Student: A tyrosine flanked by glutamates stands out in a loop of the site on our target, a YlbF family regulator from Campylobacterales.

The target is: MNTVEMAYECACFKKSEYEAKKAFDNQQDAYNYANVLAELMNEEFCSTHQFVSQKTEDDNFIIGVFDNPNAGSCGTGSSDSSCDSGSCGC

The starting minibinder is: SLLIRRLRRLVARLARRFPYIRENAARVERMLRNAYSKKEAVDAELLILMMMRNIEQNGEALSEEDYRLRARIRATAREVIRRVRAQ

The two are predicted to dock like this:
């Protein structure tokens, strides 16, 4: 049994119908499910977060949630007061 | 609905060609027959995308029609998410 689990449930994920944890009979299914889910979230959710599937020591998968350093497409790493137009919060 | 019937036909077609997905295909077929809620439909669609990825990783090519259905699944998921977020 191999699981896919969200490391953190951001606001967009909480509004989705996606499950935070799901179990599979084998590692290949869990791997492909994790990659499909991460890929869809990167496409469907705002650009504020990046989602990355990660394999654990127990042959399970956790989808990591990371801040996108260039969220909002303005390149605003230092003065970001208004460039979050592509985010969930703009 | 018409999309659900096309998805059920897709799943059946894949299960005949690729025996190693048969257990997952049977699960998804039952889910598509009983999908009364948005959550159940989303779960089934994710599993279909997973199965298609498994097939491609085994070096198999899918038909042009199968790829068009995959694109429709992804577009449907985006539309659902947009509607929820707009509320």
């Amino acid at each position: 049994m191999n699981t896919v689990e969200m490391a953190y449930e951001c606001a967009c994920f909480k509004k989705s119908e996606y499950e935070a944890k799901k179990a599979f009979d084998n590692q290949q299914d869990a791997y492909n499910y994790a990659n499909v889910l991460a890929e869809l979230m990167n496409e469907e959710f705002c650009s504020t977060h990046q989602f990355v599937s990660q394999k654990t020591e127990d042959d399970n998968f956790i989808i990591g949630v990371f801040d996108n350093p260039n969220a909002g497409s303005c390149g605003t790493g230092s003065s970001d007061s208004s460039c979050d137009s592509g985010s969930c919060g703009c | 609905s018409l999309l659900i019937r096309r998805l059920r036909r897709l799943v059946a077609r894949l299960a005949r060609r690729f025996p190693y997905i048969r257990e997952n295909a049977a699960r998804v077929e039952r889910m598509l027959r009983n999908a009364y809620s948005k959550k159940e439909a989303v779960d089934a669609e994710l599993l279909i995308l997973m199965m298609m990825r498994n097939i491609e990783q085994n070096g198999e090519a899918l038909s042009e029609e199968d790829y068009r259905l995959r694109a429709r699944i992804r577009a449907t998921a985006r539309e659902v998410i947009r509607r929820v977020r707009a509320q």

How do they meet?

Tutor: The binder's third helix lies against that tyrosine, Tyr18, and a target helix bearing Tyr33, Val36 and Leu40, with acidic residues around them. All structures and binding outcomes here are computed, not measured. Each design changes binder residues in the best design so far.

Student: Does Arg27→Tyr + Leu47→Tyr + Met50→Asn gain affinity?

Tutor: No, predicted affinity falls sharply, and no reliable pose emerges. Met50 originally rests against the target's Phe24, Asp29, Asn32 and Tyr33, Arg27 pairs with its Asp25, and Leu47 makes no steady contact. Short, polar asparagine may suit that partly aromatic patch poorly, though any of the changes could contribute.

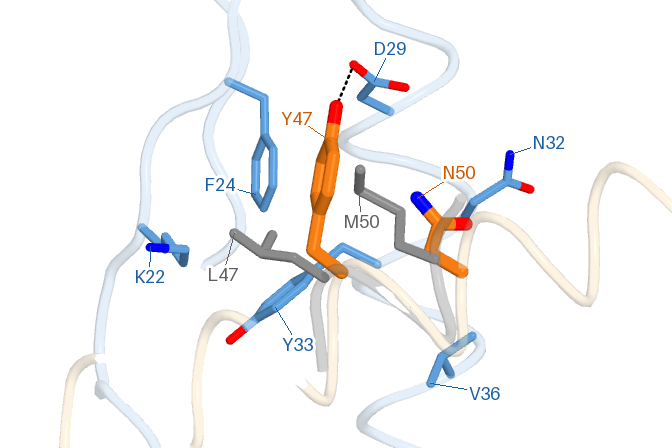
Met50→Asn and Leu47→Tyr near target Phe24 and Tyr33, with old side chains gray, new ones orange and target residues blue. The close-ups each come from a single predicted structure, whose polar contacts are dashed; only those that persist from model to model count as bonds in the text.

Student: After Glu23→Lys + Arg74→Leu + Arg85→Tyr, how well does it bind?

Tutor: Less well, the prediction suggests. In the fourth helix, leucine cannot keep Arg74's salt bridges to target Glu39 and Glu43, and Tyr85 loses a faint contact with target Glu44. Lys23 only grazes target Asn26. Removing positive charge beside acids is a plausible cost.

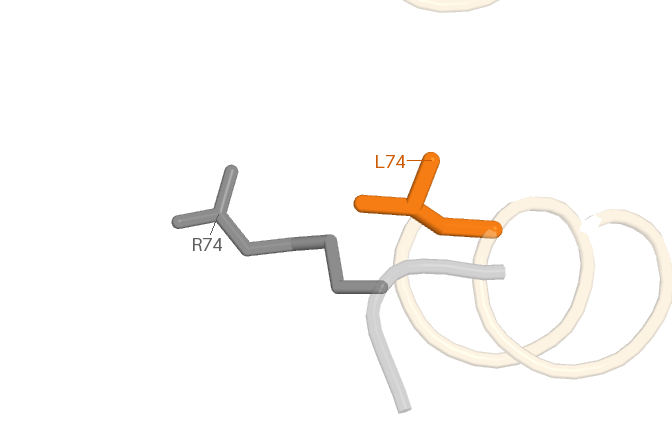
Arg74→Leu, with the old binder overlaid on the new pose and no target residue close enough to draw.

Student: Does Val42→Ala + Asp43→Glu + Arg74→Lys help or hurt?

Tutor: It hurts predicted binding. Ala42 still meets target Glu17 and Tyr18, and the binder's Glu43 pairs with target Lys22 while remaining near target Glu19. Lys74 loses arginine's salt bridges despite keeping its charge.

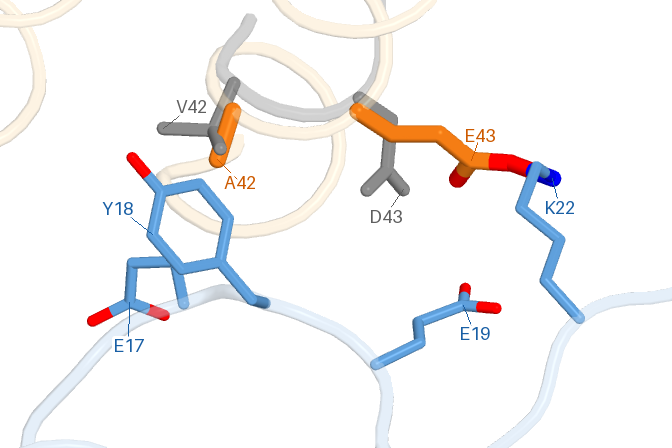
Val42→Ala and Asp43→Glu beside target Glu17, Tyr18, Glu19 and Lys22.

Student: Does Arg53→Tyr + Asn54→Leu favour or disfavour binding?

Tutor: It strongly disfavours modelled binding. Arg53 originally lies along target Asn32, Asn35 and Val36, while Asn54 skims the surface. Greasier side chains may suit this polar stretch badly, but the new pose is too uncertain to tell.

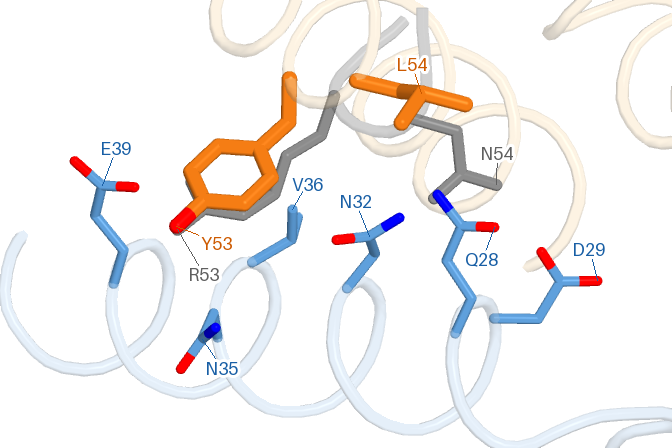
Arg53→Tyr and Asn54→Leu near target Asn32, Asn35 and Val36.

Student: Should Lys38→Tyr + Arg53→Met + Ile81→Arg bind worse than the best design so far?

Tutor: Yes, it is predicted to. Tyr38 still meets target Glu17, and Arg81 gains a salt bridge to target Glu44. However, Met53 gives up the charge and the contact with target Asn35, and binder Val42 leaves target Glu17, which may outweigh that gain.

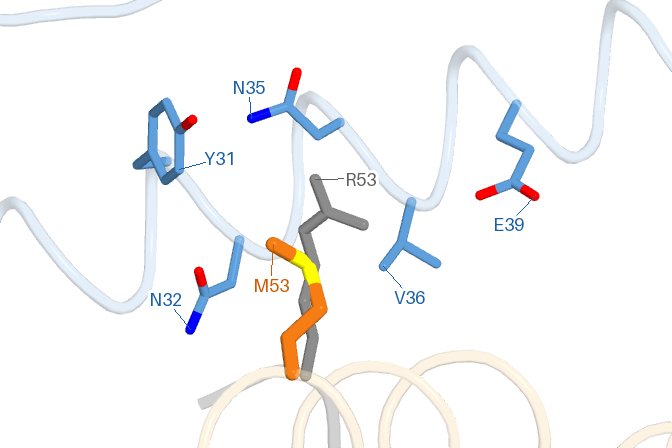
Arg53→Met beside target Asn32, Asn35, Val36 and Glu39.

Student: With Tyr36→Gly + Glu40→His + Leu46→Ile, does the binder hold on differently?

Tutor: Yes, it is expected to hold better, so these changes carry forward. Midway along the third helix, Ile46 keeps target Tyr18 and Tyr33 and trades Leu37 for Val36. Binder Arg85 gains a hydrogen bond to that Tyr18, while binder Met50 leaves target Phe24. Gly36 and His40 make no lasting contact, but their contribution cannot be separated from isoleucine's.

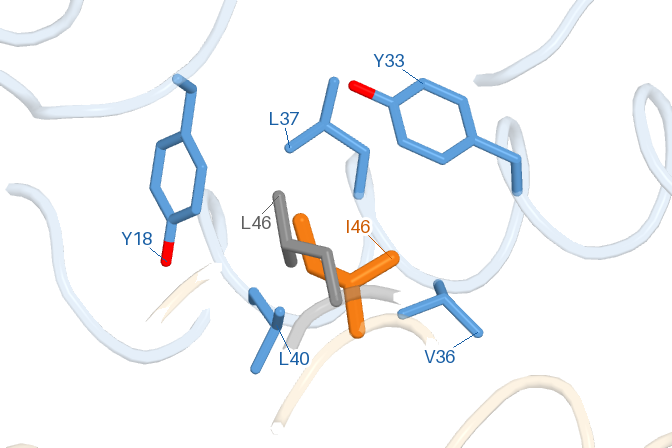
Leu46→Ile among target Tyr18, Tyr33, Val36 and Leu37.

Student: Does Glu64→Arg + Tyr67→Arg raise affinity?

Tutor: Yes, computed affinity improves, and both are kept. The contacts don't explain it: neither fourth-helix position steadily touches the target, and binder Arg74 loses its bridge to target Glu43. Added positive charge might attract this acidic target from a distance.

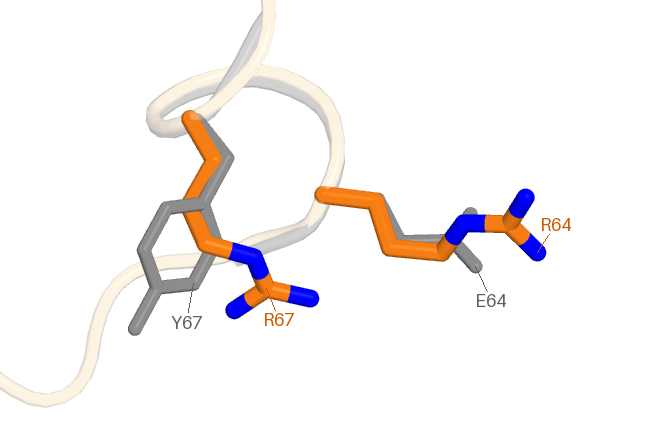
Glu64→Arg and Tyr67→Arg, with no target residue near enough to draw.

Student: How well does it bind after Met31→Leu + Glu45→Arg + Arg70→Phe?

Tutor: Probably better, by the prediction, and this becomes the best design so far. Glu45 sits near the like-charged target Glu44, whereas Arg45 forms a salt bridge with it. Binder Arg53 also pairs with target Glu39, though binder Arg78 lets go of Glu44. Turning repulsion into attraction is the likeliest reason, although Leu31 and Phe70, off the interface, could contribute.

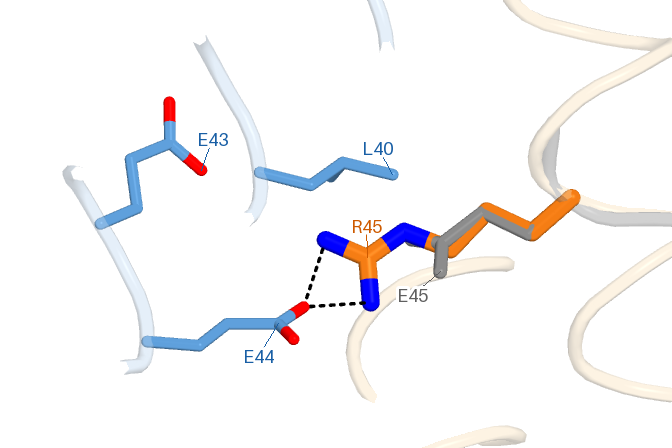
Glu45→Arg near target Leu40, Glu43 and Glu44.

Student: Is Asp43→Arg + Arg85→Val a help or a hindrance?

Tutor: A hindrance to predicted binding. Arg43 pairs with target Glu19, but binder Lys39 loses that same partner. Valine gives up Arg85's salt bridges to target Glu17 and Glu44 and its hydrogen bond to target Tyr18.

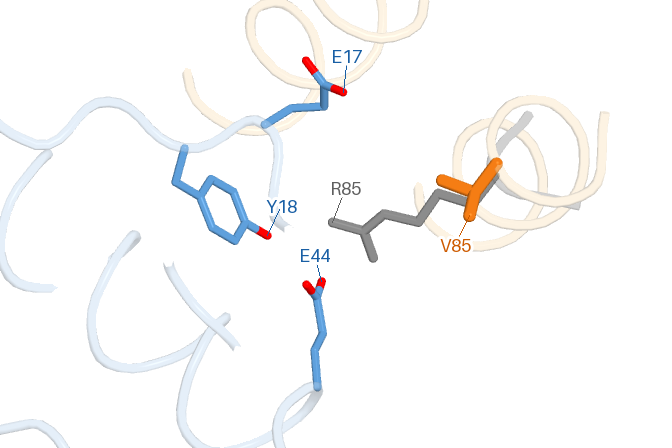
Arg85→Val near target Glu17, Tyr18 and Glu44.

Student: Is binding favoured by Lys38→Ile + Met50→Ala + Gln57→Asn?

Tutor: It is heavily disfavoured in the model. Ile38 keeps target Glu17, but Ala50 loses target Asp29 and Tyr33, and Asn57 drops glutamine's hydrogen bonds to target Gln28 and Asn32. Both of those replacements seem too short.

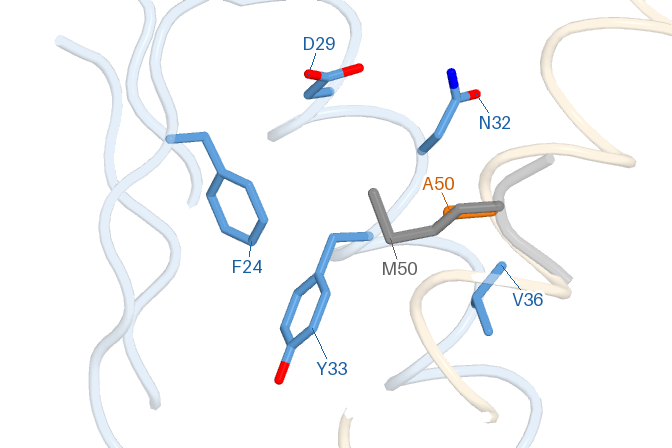
Met50→Ala beside target Asp29, Asn32 and Tyr33.

Student: Should we expect weaker binding from Val42→Glu + Asp43→Lys + Ile46→Met?

Tutor: Yes, far weaker binding is predicted. Glu42 only brushes target Glu17 and Tyr18, where valine sits snugly, perhaps because the acids repel. Lys43 finds no partner, and binder Lys39 loses target Glu19. Met46 keeps isoleucine's contacts and adds target Leu37, without rescuing the design.

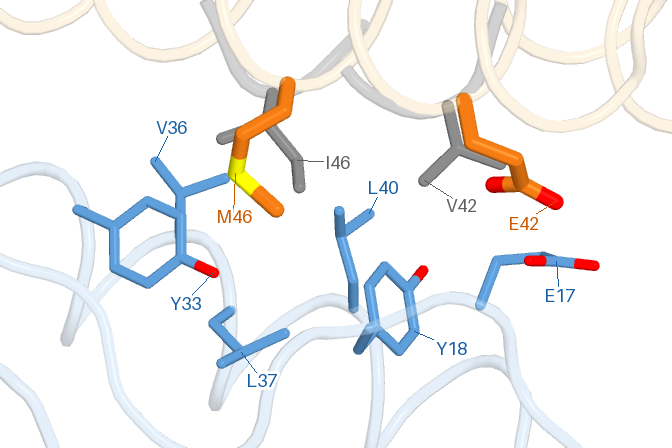
Ile46→Met and Val42→Glu near target Glu17, Tyr18 and Tyr33.

Student: Does Asp43→Asn + Leu49→Val + Met50→Val alter the binder's hold?

Tutor: Yes, its modelled hold weakens greatly. Val49 no longer reaches target Leu40, nor Val50 target Asp29. Asn43 hydrogen-bonds to target Glu19, but binder Lys39 loses its bridge there. Smaller valines probably fill the interface poorly, and valine is also less suited to helices.

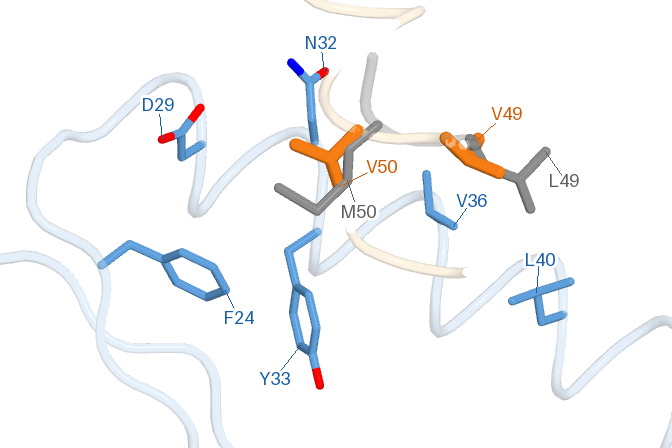
Met50→Val and Leu49→Val against target Asp29, Tyr33, Val36 and Leu40.

Student: Is Lys39→Arg + Arg85→Lys a gain in affinity?

Tutor: No, predicted affinity drops. Arg39 preserves the pairing with target Glu19, but Lys85 keeps only target Glu44, losing Glu17 and Tyr18. Arginine's broad guanidinium group can probably link partners that lysine's amine cannot.

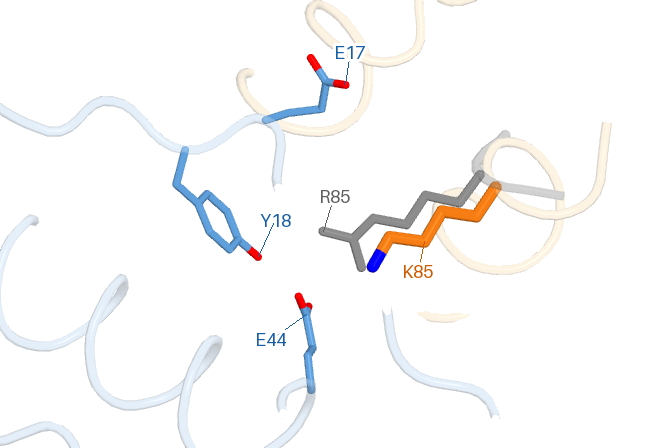
Arg85→Lys beside target Glu17, Tyr18 and Glu44.

Student: After Lys38→Arg + Lys39→Arg + Asp43→Arg, how does it bind?

Tutor: About as well as before in the prediction, so these are not kept. Arg38 and Arg43 gain salt bridges to target Glu17 and Glu19 respectively, while Arg39 loses lysine's bridge to the latter. The gains and loss may cancel.

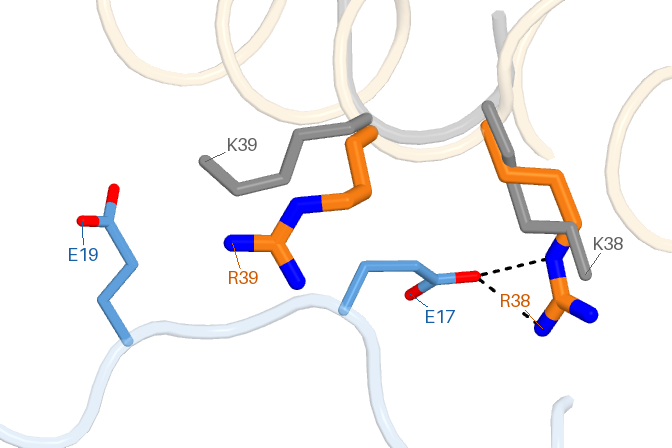
Lys39→Arg and Lys38→Arg near target Glu17 and Glu19.

Student: Does Val42→Leu + Ile46→Gln + Arg53→Lys help or hurt?

Tutor: It hurts computed binding. Leu42 and Gln46 both lose target Tyr18, although Gln46 hydrogen-bonds to the backbone of target Tyr33 and Lys53 keeps the bridge to target Glu39. Lost nonpolar packing around Tyr18 is a likely cost.

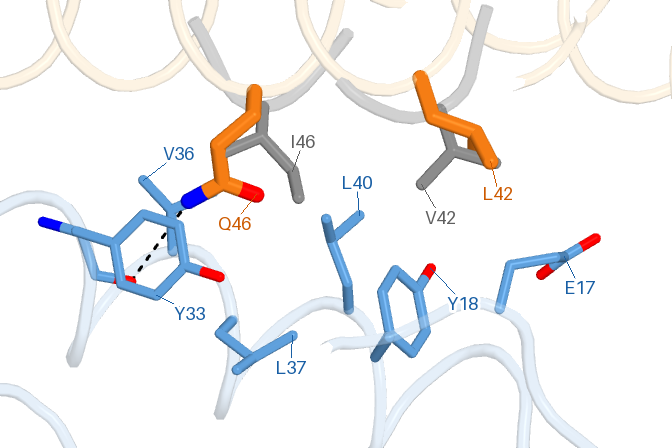
Ile46→Gln and Val42→Leu among target Glu17, Tyr18, Tyr33 and Val36.

Student: Would Lys39→Leu + Leu49→Ile favour or disfavour binding?

Tutor: It is predicted to disfavour it strongly. Leu39 touches target Glu17 but forfeits the salt bridge to target Glu19. Ile49 retains target Val36 and Leu40, yet binder Gln57 and Arg85 lose hydrogen bonds to target Gln28 and Tyr18. The missing charge, the altered branching or both could be responsible.

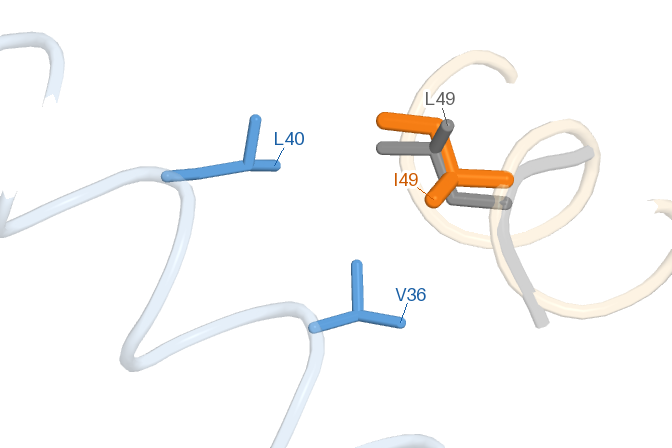
Leu49→Ile against target Val36 and Leu40.

Student: Should Ile21→Met + Ile46→Leu + Glu60→Leu bind worse than the best design so far?

Tutor: No, it is expected to bind about equally, and is not adopted. Leu46 trades target Val36 back for Leu37, and binder Met50 regains target Phe24. The loop residues Met21 and Leu60 stay off the interface. Position 46 apparently accepts either isomer.

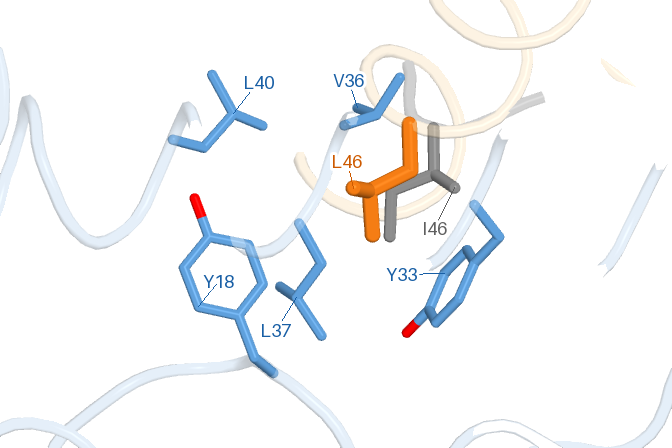
Ile46→Leu among target Tyr18, Tyr33, Val36 and Leu37.

Student: If we swap in Ile46→Leu + Leu49→His + Gln57→Ser, does the hold change?

Tutor: Yes, the predicted hold loosens. His49 loses target Leu40, Ser57 loses the hydrogen bonds to target Gln28 and Asn32, and binder Arg53 parts from target Glu39. Since Leu46 is tolerated in the previous design, the other changes are likelier causes.

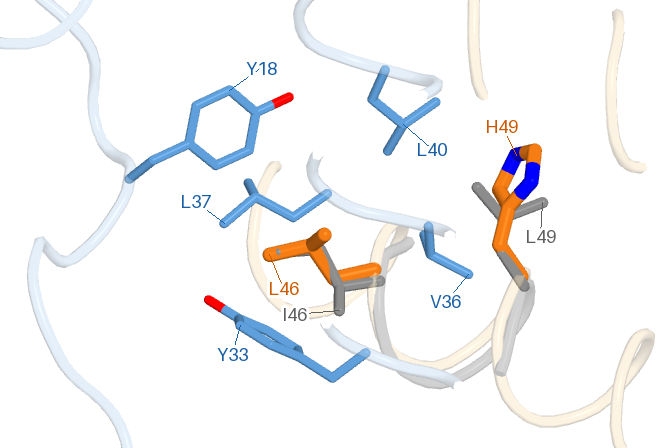
Ile46→Leu and Leu49→His near target Tyr33, Val36 and Leu40.

Student: Does Arg53→Lys + Asn54→Met increase affinity?

Tutor: No, computed affinity is about unchanged, and neither is kept. Lys53 preserves the contact with target Asn32 and the bridge to target Glu39, while Met54, like asparagine, only skims the target.

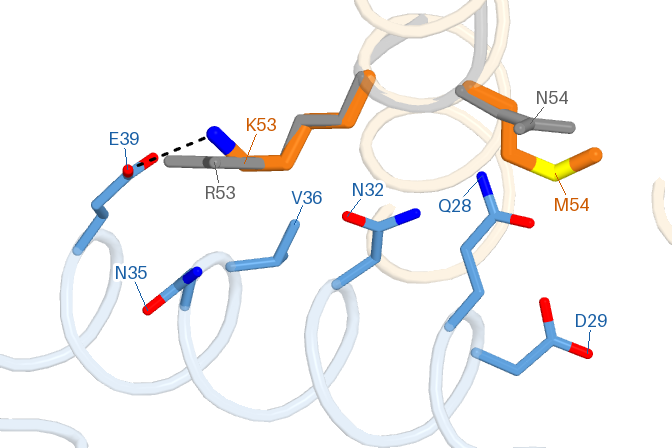
Arg53→Lys and Asn54→Met near target Gln28, Asn32 and Glu39.

Student: Which design is best overall?

Tutor: The one combining Tyr36→Gly + Glu40→His + Leu46→Ile, Glu64→Arg + Tyr67→Arg, and Met31→Leu + Glu45→Arg + Arg70→Phe. It is predicted to bind far better than the start, with a confidently modelled interface.

Its sequence is: SLLIRRLRRLVARLARRFPYIRENAARVERLLRNAGSKKHAVDARILILMMMRNIEQNGEALSREDRRLFARIRATAREVIRRVRAQ

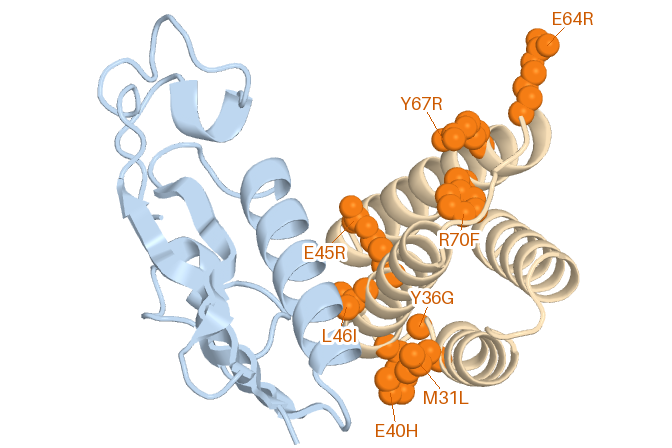
The final complex, with the target pale blue, the binder pale orange and side chains that differ from the start as orange spheres.

Student: So what does this target want from a binder?

Tutor: The predictions favour a nonpolar centre on the binder's third helix: Val42 against target Tyr18, isoleucine or leucine at 46 against target Tyr18 and Tyr33, Leu49 across target Val36 and Leu40, and the long Met50 reaching target Asp29 and Tyr33.

Around it, they favour positive side chains facing the target's acids: Lys39 for Glu19, Arg45 for Glu44, arginine or lysine at 53 for Glu39, and Arg85 for Glu17 and Glu44, with a hydrogen bond to target Tyr18. Binder Gln57 supplies the reach to bond with target Gln28 and Asn32.

Because the changes come in groups, each preference is an inference. The predictions argue against shrinking the central side chains, making them polar, or stripping those positive charges, while extra arginines beside the target's acidic loop bring no evident gain.